Substitutions in a minibinder against a Rhodococcus AraC family regulator

The binder covers a surface made of several β-strands, their neighbouring loops and a flanking helix, where hydrophobic side chains lie among polar groups and arginines. This surface belongs to an AraC family transcriptional regulator from Rhodococcus, and the sequence used may be just one domain of it.

Target: MTFTVVKAEPCLVGGFVVPGAEPGVFGESGDLTDFTLERLRLRKIRDLMAVFTCHPRVGWSAVFGYRLDDPDDLETGDSMIRVGERYAARFVPDGPSPDLYKDLWRQVEMAEKEGVINRAYTQELAVIPERGEPVLYISVV

Starting binder, 77 residues: MSLAEIIAISLILAYEDKINSEKNLEDHIKNYLELAKKVSEDKKLSDEVKEDIYERIKEYVSPEFLKEVKEILKKYQ

Structure prediction before any mutation:
Amino acid sequence: MTFTVVKAEPCLVGGFVVPGAEPGVFGESGDLTDFTLERLRLRKIRDLMAVFTCHPRVGWSAVFGYRLDDPDDLETGDSMIRVGERYAARFVPDGPSPDLYKDLWRQVEMAEKEGVINRAYTQELAVIPERGEPVLYISVV
Amino acid sequence: MSLAEIIAISLILAYEDKINSEKNLEDHIKNYLELAKKVSEDKKLSDEVKEDIYERIKEYVSPEFLKEVKEILKKYQ
């Protein structure tokens, strides 16, 4: 288990909203998440971003897409979400795995179960670069 | 998840982020119609589905935003 608590900087993420996409929960069938990820891959996005947000009245949703430095760079028809400044546990891969991204979510689950992090359940950020290893930013209290 | 639920939630989220709500709402709706039809059991944007969307979003968005959504959705089936 490999994480560091950091004060994560705010950012903007553009892309597609997937209602009902819960952080760390992997789909059972070819659902909206799978179609969204395939559509994003066809756009050749270098660094895939996923922002999971817990909304009090609608539950979890995710924006899958790309980092924006300027709101005006948003692709026509895409959604945008702001990721706020917050304290987050930054999880990195701690060894080889056939699926580094799923392994990161298992690390988060174990960290919470062991009580070494206290999750805020507000927003989670995944950074999945085309080259290199994925990183998770898990909002903490 | 139904076609109406997917579109309604995406519209609520677009409305809550004011930066997003002013950028070409019709293109947003077209994108989500395309994606949502691939996964939902309802493949057609019937009048019943449209009314379900309006009912789901009316308490979360302004009357002006709801009016704009209605005008856009009248164009689609």
């Amino acid at each position: 288990m490999t994480f560091t608590v950091v004060k994560a900087e705010p950012c903007l993420v553009g892309g597609f909203v997937v209602p009902g996409a819960e952080p760390g929960v992997f789909g059972e069938s070819g659902d909206l998440t799978d179609f969204t990820l395939e559509r994003l891959r066809l756009r050749k996005i270098r660094d895939l971003m996923a922002v999971f947000t817990c909304h009090p009245r609608v539950g979890w949703s995710a924006v899958f897409g790309y980092r924006l430095d300027d709101p005006d760079d948003l692709e026509t028809g895409d959604s945008m979400i702001r990721v706020g400044e917050r304290y987050a546990a930054r999880f990195v891969p701690d060894g080889p795995s056939p699926d580094l991204y799923k392994d990161l979510w298992r690390q988060v689950e174990m960290a919470e179960k062991e009580g070494v992090i206290n999750r805020a359940y507000t927003q989670e950020l995944a950074v999945i670069p085309e080259r290199g290893e994925p990183v998770l930013y898990i909002s903490v209290v | 998840m139904s076609l109406a639920e997917i579109i309604a939630i995406s519209l609520i989220l677009a409305y809550e982020d004011k930066i997003n709500s002013e950028k070409n709402l019709e293109d947003h709706i077209k994108n989500y119609l395309e994606l949502a039809k691939k996964v939902s059991e309802d493949k057609k944007l019937s009048d019943e589905v449209k009314e379900d969307i309006y009912e789901r979003i009316k308490e979360y968005v302004s009357p002006e935003f709801l009016k704009e959504v209605k005008e856009i959705l009248k164009k689609y089936q």

At the start, the binder's first helix lies against target Pro19, His55 and Val58. Its second helix runs from the target loop at Thr76 and Gly77, past Phe16 and Val17, to the target helix bearing Leu32, Phe35 and Arg39. Its third helix reaches target Arg57.

Every structure and every change in binding here comes from computation, not measurement. All substitutions are in the binder, and each variant is built on and compared with the template, the best design so far.

The first variant combines I19R and Y60S. Binder Ile19, in a loop, rests on target Met80, and binder Tyr60 lies against target Arg57. Against the target, the variant is predicted to perform on par with the template, which is kept. Both new side chains only graze the old partners, while binder Leu13 picks up target Val17. The weakened contacts may be minor, or the new one may offset them.

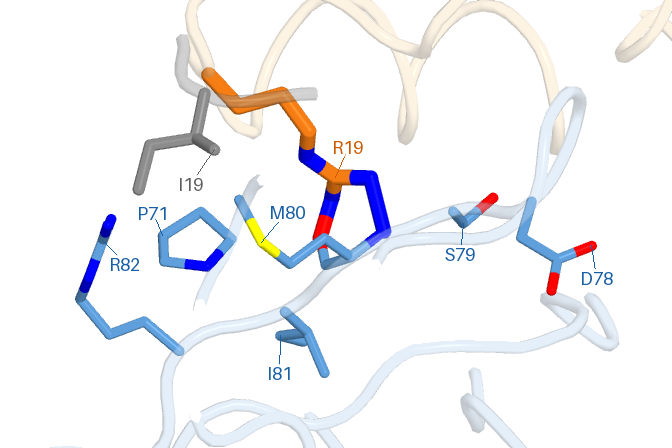
I19R near target Asp78, Met80 and Arg82, with the old side chain gray, the new one orange and target residues blue. In every panel, a dashed line is a polar contact in that particular model; some don't hold up in repeat predictions, and the text doesn't count them.

Next come I19M, D27E and L35F. Binder Ile19 touches target Met80, while Asp27 and Leu35 in the second helix meet target Thr76 and Arg39, respectively. With these in place, predicted binding falls. The model cannot place the variant reliably, so its contacts are unknown. A phenyl ring may be too bulky at position 35, but the other substitutions could equally be responsible.

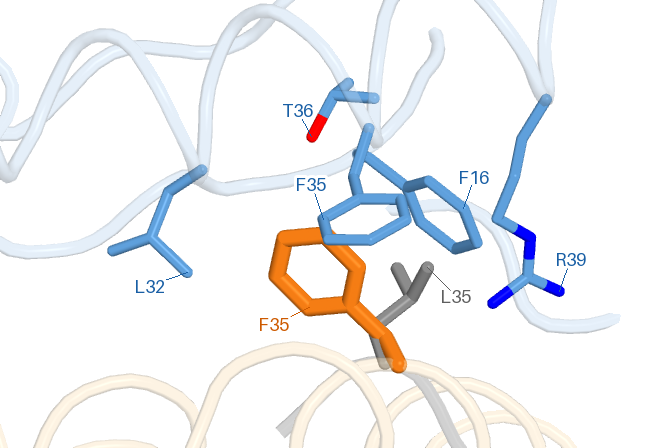
L35F with target Phe16, Leu32, Phe35 and Arg39.

H28F is paired with L35Q. Binder His28 sits against target Gly77 and Ser79 and hydrogen-bonds to the Gly77 backbone, and binder Leu35 leans on target Arg39. The short version: likely worse binding. No dependable arrangement of the complex emerges. Phenylalanine cannot make the histidine's hydrogen bond, and glutamine puts an amide in place of a hydrophobic group, so either could carry a cost.

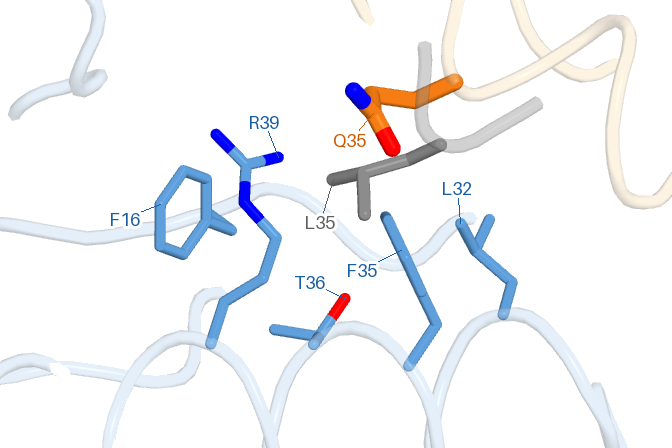
L35Q among target Phe16, Leu32, Phe35 and Arg39.

I9T and L13P both lie in the first helix, where binder Ile9 contacts target Pro19 and Val58, and binder Leu13 contacts target His55. This variant is expected to bind the target worse, and its position is uncertain. Threonine offers less hydrophobic surface than isoleucine, and proline lacks the backbone NH needed within a helix, so both the contact and its support may suffer.

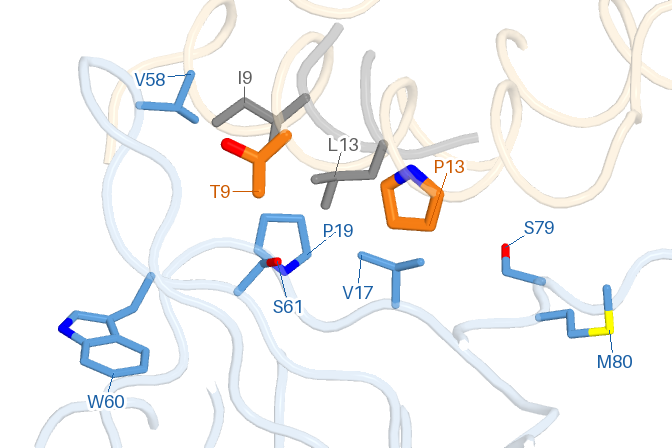
I9T and L13P with target Val17, Pro19, Val58 and Ser61.

L35I and V39E alter the part of the binder facing the target helix. Binder Leu35 touches target Arg39, and binder Val39 nestles among target Asp31, Leu32 and Phe35. Swapped into the template, the pair impairs predicted binding. There is no trustworthy model of the contacts, though a glutamate beside an aspartate and hydrophobic side chains would plausibly be both repelled and poorly solvated.

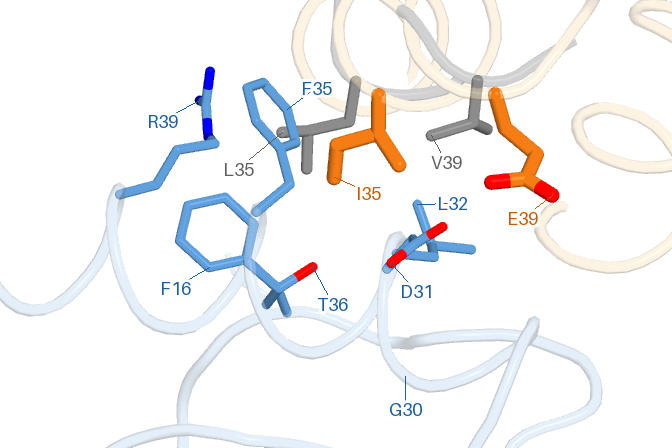
L35I and V39E with target Asp31, Leu32, Phe35 and Arg39.

The next variant carries L13E, E16D and N24Q. Binder Leu13 rests on target His55, binder Glu16 skims the same histidine, and binder Asn24 just reaches target Thr76. Against the target, it is predicted to perform far worse than the template, with no clear binding mode. Two of the substitutions are conservative, which casts suspicion on the charge introduced at position 13, although that change is not tested alone.

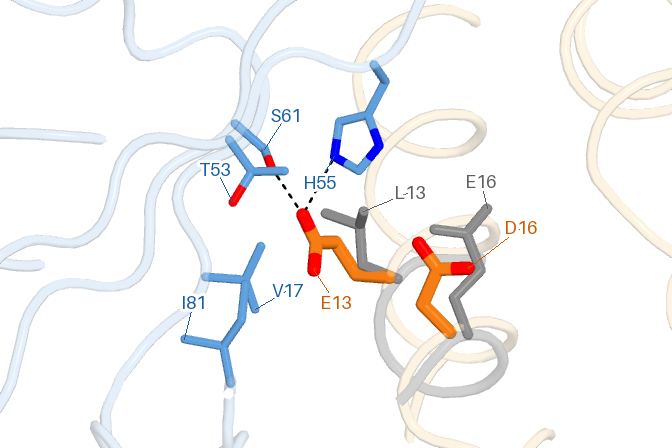
L13E and E16D near target Val17, Thr53, His55 and Ile81.

I12V, L13P and H28F go in together. Binder Ile12 brushes target Val58, binder Leu13 meets target His55, and binder His28 hydrogen-bonds to the target loop at Gly77. With these in place, computed binding falls sharply, and the binder finds no convincing position. The proline and phenylalanine have each appeared in a losing variant already, and together they may disturb both the first and second helices' hold on the target.

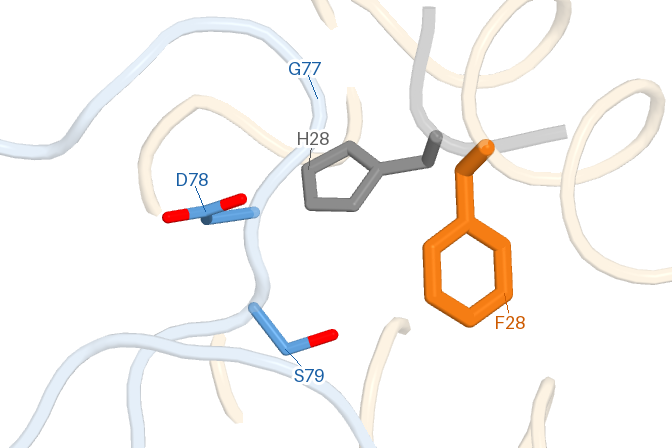
H28F beside target Gly77, Asp78 and Ser79.

H28V comes with A36R. Binder His28 contacts target Gly77 and Ser79, while binder Ala36 makes only a glancing contact with target Leu32. The short version: probably weaker binding. The modelled complex is too uncertain to interpret. Like phenylalanine, valine has no side-chain group to bond with the target backbone, and a long, charged arginine may fit poorly where alanine sat.

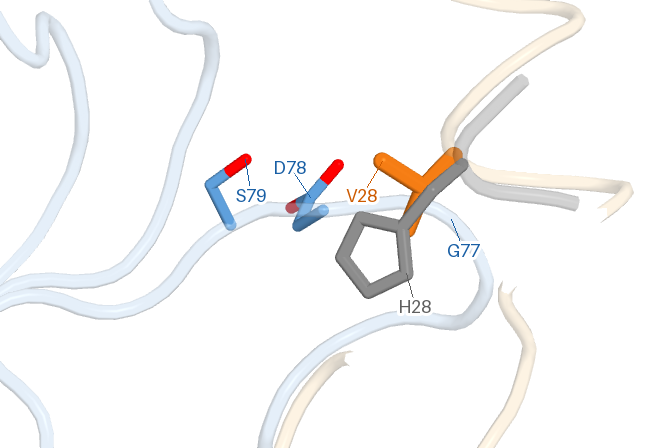
H28V next to target Gly77, Asp78 and Ser79.

In the I6L and Y32T variant, the residues replaced are binder Ile6, which touches target Pro19, and binder Tyr32, which lies on target Val17 and hydrogen-bonds to its backbone and to target Ser79. The prediction is that it binds the target worse. No reliable contacts can be read. Threonine may be too short to reach the target strand, though the leucine's share is unknown.

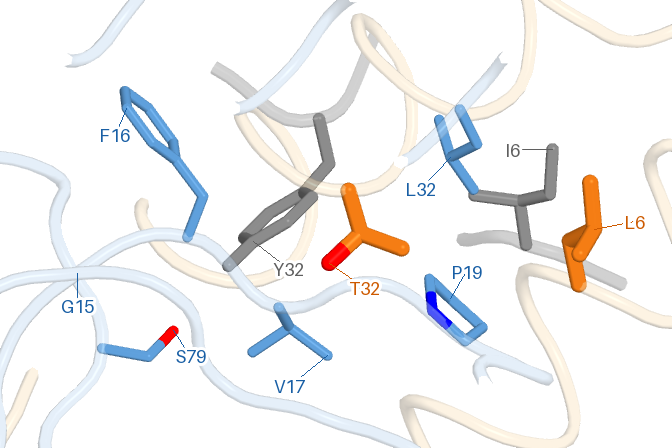
Y32T and I6L with target Phe16, Val17, Pro19 and Leu32.

D27F and Y32F place phenyl rings in the second helix, where binder Asp27 meets target Thr76 and the binder Tyr32 hydroxyl bonds to the target strands. Swapped into the template, they reduce modelled binding and leave the docking unresolved. Phe32 retains the ring but lacks the hydroxyl, which suggests that hydrogen bonding matters here, although Phe27 may also contribute.

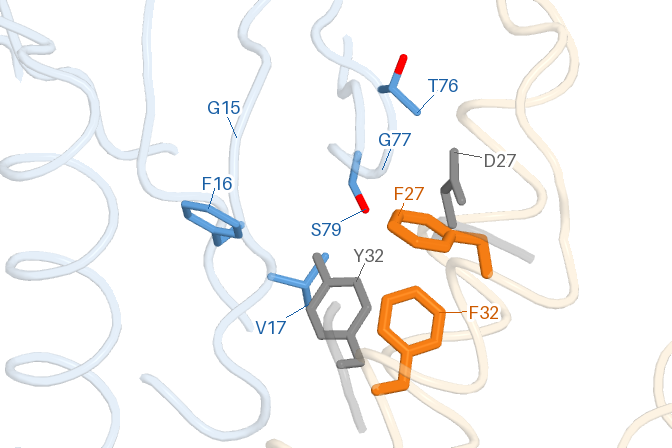
Y32F and D27F with target Val17, Thr76, Gly77 and Ser79.

D17N and D27K each replace an aspartate. Binder Asp17, in the first helix, is in marginal contact with target Met80 and Ile81, and binder Asp27 lies against target Thr76. Against the target, this variant is predicted to perform far better, and it becomes the template. Binder Asn17 touches target Met80 and hydrogen-bonds to its backbone, while binder Lys27 extends along target Thr76 and Gly77.

Unlike aspartate, asparagine can donate a hydrogen bond, and removing negative charge may suit a region that includes target Asp78. Neither substitution can take the credit alone. The gain comes despite Lys27 lying near the like-charged target Arg39, and despite binder Ile6, Ile19 and Asn31 losing, respectively, contact with target Pro19, contact with Met80 and a bond to the Gly77 backbone.

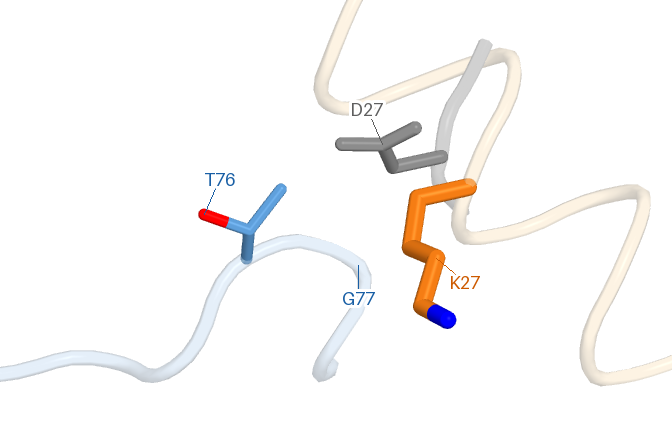
D27K beside target Thr76 and Gly77.

L13P, I19A and Y32E are made on this template. Binder Leu13 contacts target His55, binder Ile19 grazes target Asp78, and binder Tyr32 rests on target Phe16 and Val17, bonding to the latter's backbone. With these in place, predicted binding drops steeply, and no credible complex forms in the model. Proline again threatens the first helix, and a charged glutamate cannot donate a hydrogen bond as tyrosine can.

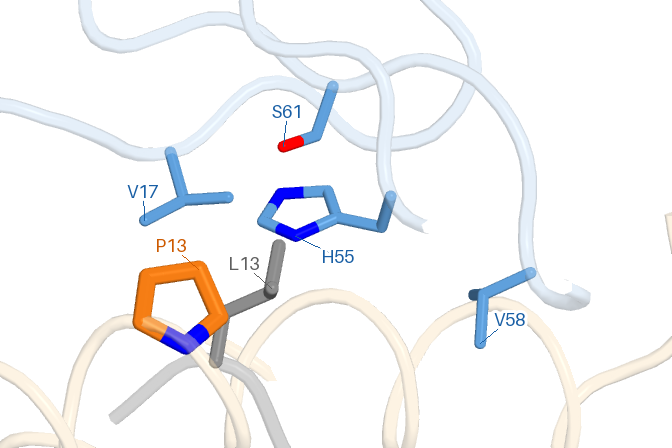
L13P with target Val17, His55, Val58 and Ser61.

L13F and Y60F follow, replacing binder Leu13, against target His55, and binder Tyr60, against target Arg57. The short version: likely better binding, so both enter the template. Binder Phe13 settles on target Val17, Val63, Ser79 and Ile81, and binder Phe60 spreads over target His55, Arg57 and Val58. Binder Glu16 gains a hydrogen bond to target His55, while binder Asn17 loses its bond to target Met80. Fuller coverage of hydrophobic surface probably explains the gain, though the two rings' contributions cannot be separated.

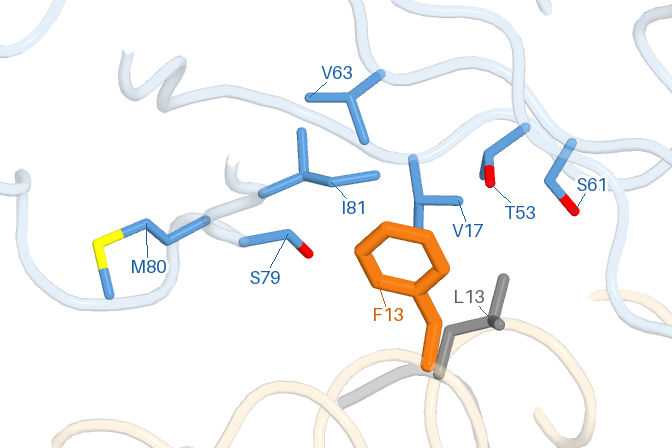
L13F among target Val17, Val63, Ser79 and Ile81.

The next set is Y32R, E34V and E59Q. Binder Tyr32 contacts target Phe16 and Val17, and binder Glu34 and Glu59 form salt bridges with target Arg39 and Arg57, respectively. This variant is expected to bind the target far worse. Binder Arg32 keeps the bond to the target Val17 backbone and adds one to target Thr36, but binder Val34 has no stable partner and Gln59 hardly reaches target Arg57. Binder Ile6 regains target Pro19 as binder Leu35 leaves target Phe16. Losing both salt bridges while adding positive charge near an arginine is a plausible cause.

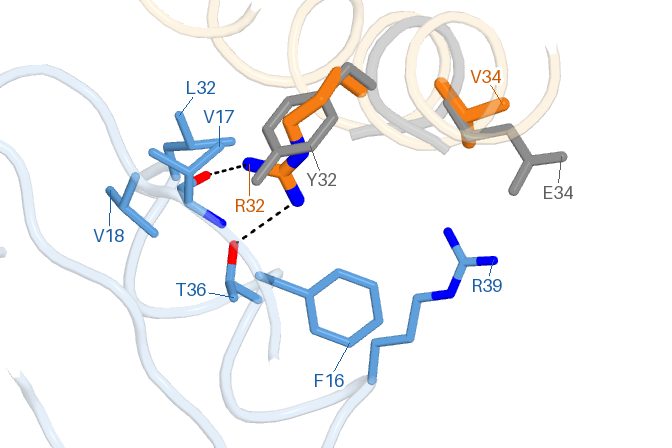
Y32R and E34V with target Phe16, Val17, Thr36 and Arg39.

F13I and F60Y replace binder Phe13, seated on target Val17, Val63, Ser79 and Ile81, and binder Phe60, on target His55, Arg57 and Val58. Swapped into the template, they impair predicted binding. Binder Ile13 reaches target Val17 and His55, and binder Tyr60 keeps only target Arg57. Binder Glu16 loses its bond to target His55, though binder Asn17 recovers its bond to target Met80 and binder Glu34 lies closer along target Arg39. Reduced hydrophobic coverage is the likely cost.

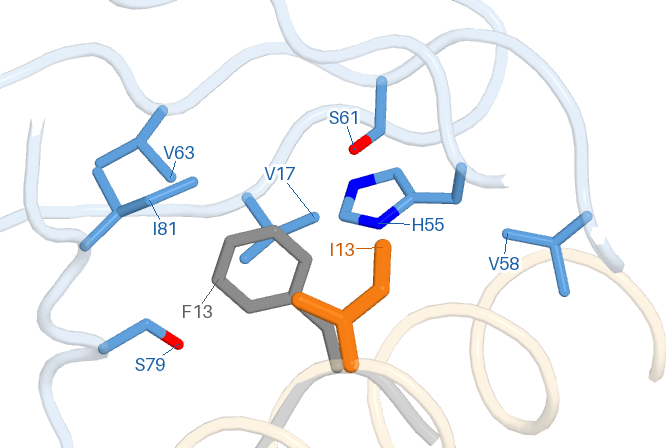
F13I with target Val17, His55, Val63 and Ile81.

F13Y, F60Y and Q77N add a hydroxyl to each of those same rings and shorten binder Gln77, which has no lasting target contact. Against the target, the variant is predicted to perform far worse than the template. Binder Tyr13 touches target Val17 and Ser61 but not Val63 or Ile81, and binder Tyr60 again meets only target Arg57. Binder Glu16 rests on target His55, and binder Asn77 remains uninvolved. The hydroxyls may be hard to bury, keeping the rings from their hydrophobic partners.

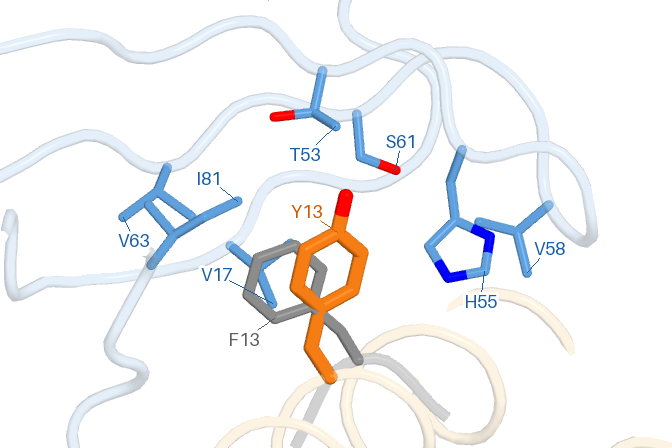
F13Y with target Val17, Ser61, Val63 and Ile81.

Y32Q comes with A36G and P63E. Binder Tyr32 lies on target Phe16 and Val17 and bonds to the Val17 backbone, whereas binder Ala36 and Pro63, the latter in the fourth helix, make no consistent target contact. With these in place, predicted binding rises, and all three are carried forward. Binder Gln32 preserves the backbone bond without the ring contacts, and Gly36 and Glu63 stay clear of the target. Binder Phe13 adds target Ser61, binder Leu35 trades target Phe16 for Leu32, and binder Val39 loses target Phe35. A slimmer, neutral hydrogen-bonding side chain may let the helix settle differently, but the contacts do not clearly explain the gain.

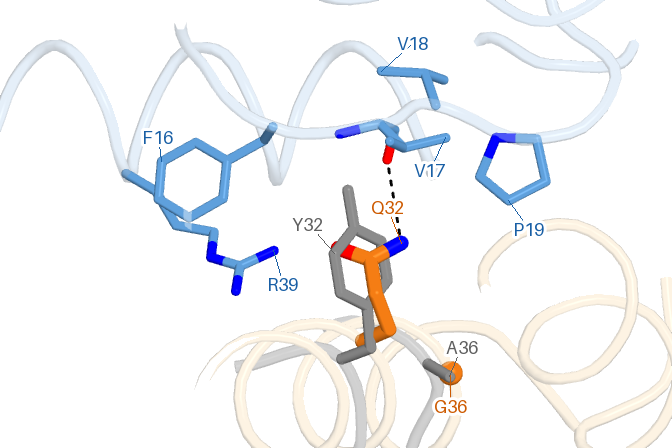
Y32Q and A36G with target Phe16, Val17 and Arg39.

This is the best design overall, carrying L13F, D17N, D27K, Y32Q, A36G, Y60F and P63E. It is predicted to bind far better than the starting binder, and its interface is modelled with confidence.

Final binder: MSLAEIIAISLIFAYENKINSEKNLEKHIKNQLELGKKVSEDKKLSDEVKEDIYERIKEFVSEEFLKEVKEILKKYQ

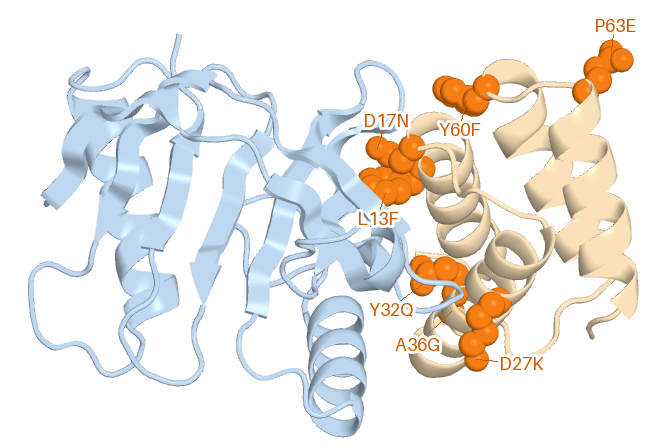
The final complex, with the target pale blue, the binder pale orange and side chains that differ from the start as orange spheres.

Since substitutions were always made in groups, this target's preferences are inferences. The predictions favor phenylalanine at binder position 13, over target Val17, Val63 and Ile81, together with phenylalanine at 60, over target His55, Arg57 and Val58. They favor keeping aliphatic side chains at binder 9, against target Pro19 and Val58, and at binder 35 and 39, against the target helix around Leu32.

Among polar contacts, the predictions favor a neutral hydrogen-bond donor such as glutamine at binder 32 that reaches the target Val17 backbone, glutamates at binder 34 and 59 for target Arg39 and Arg57, and glutamate at binder 16 for target His55. Along the target loop at Gly77 they favor binder His28 and Lys27, the latter introduced with Asn17, which makes no notable contact in the final model. They disfavor variants with proline, glutamate or tyrosine at binder 13, hydrophobic replacements at 28, charge at 32 or 39, or the loss of both salt bridges.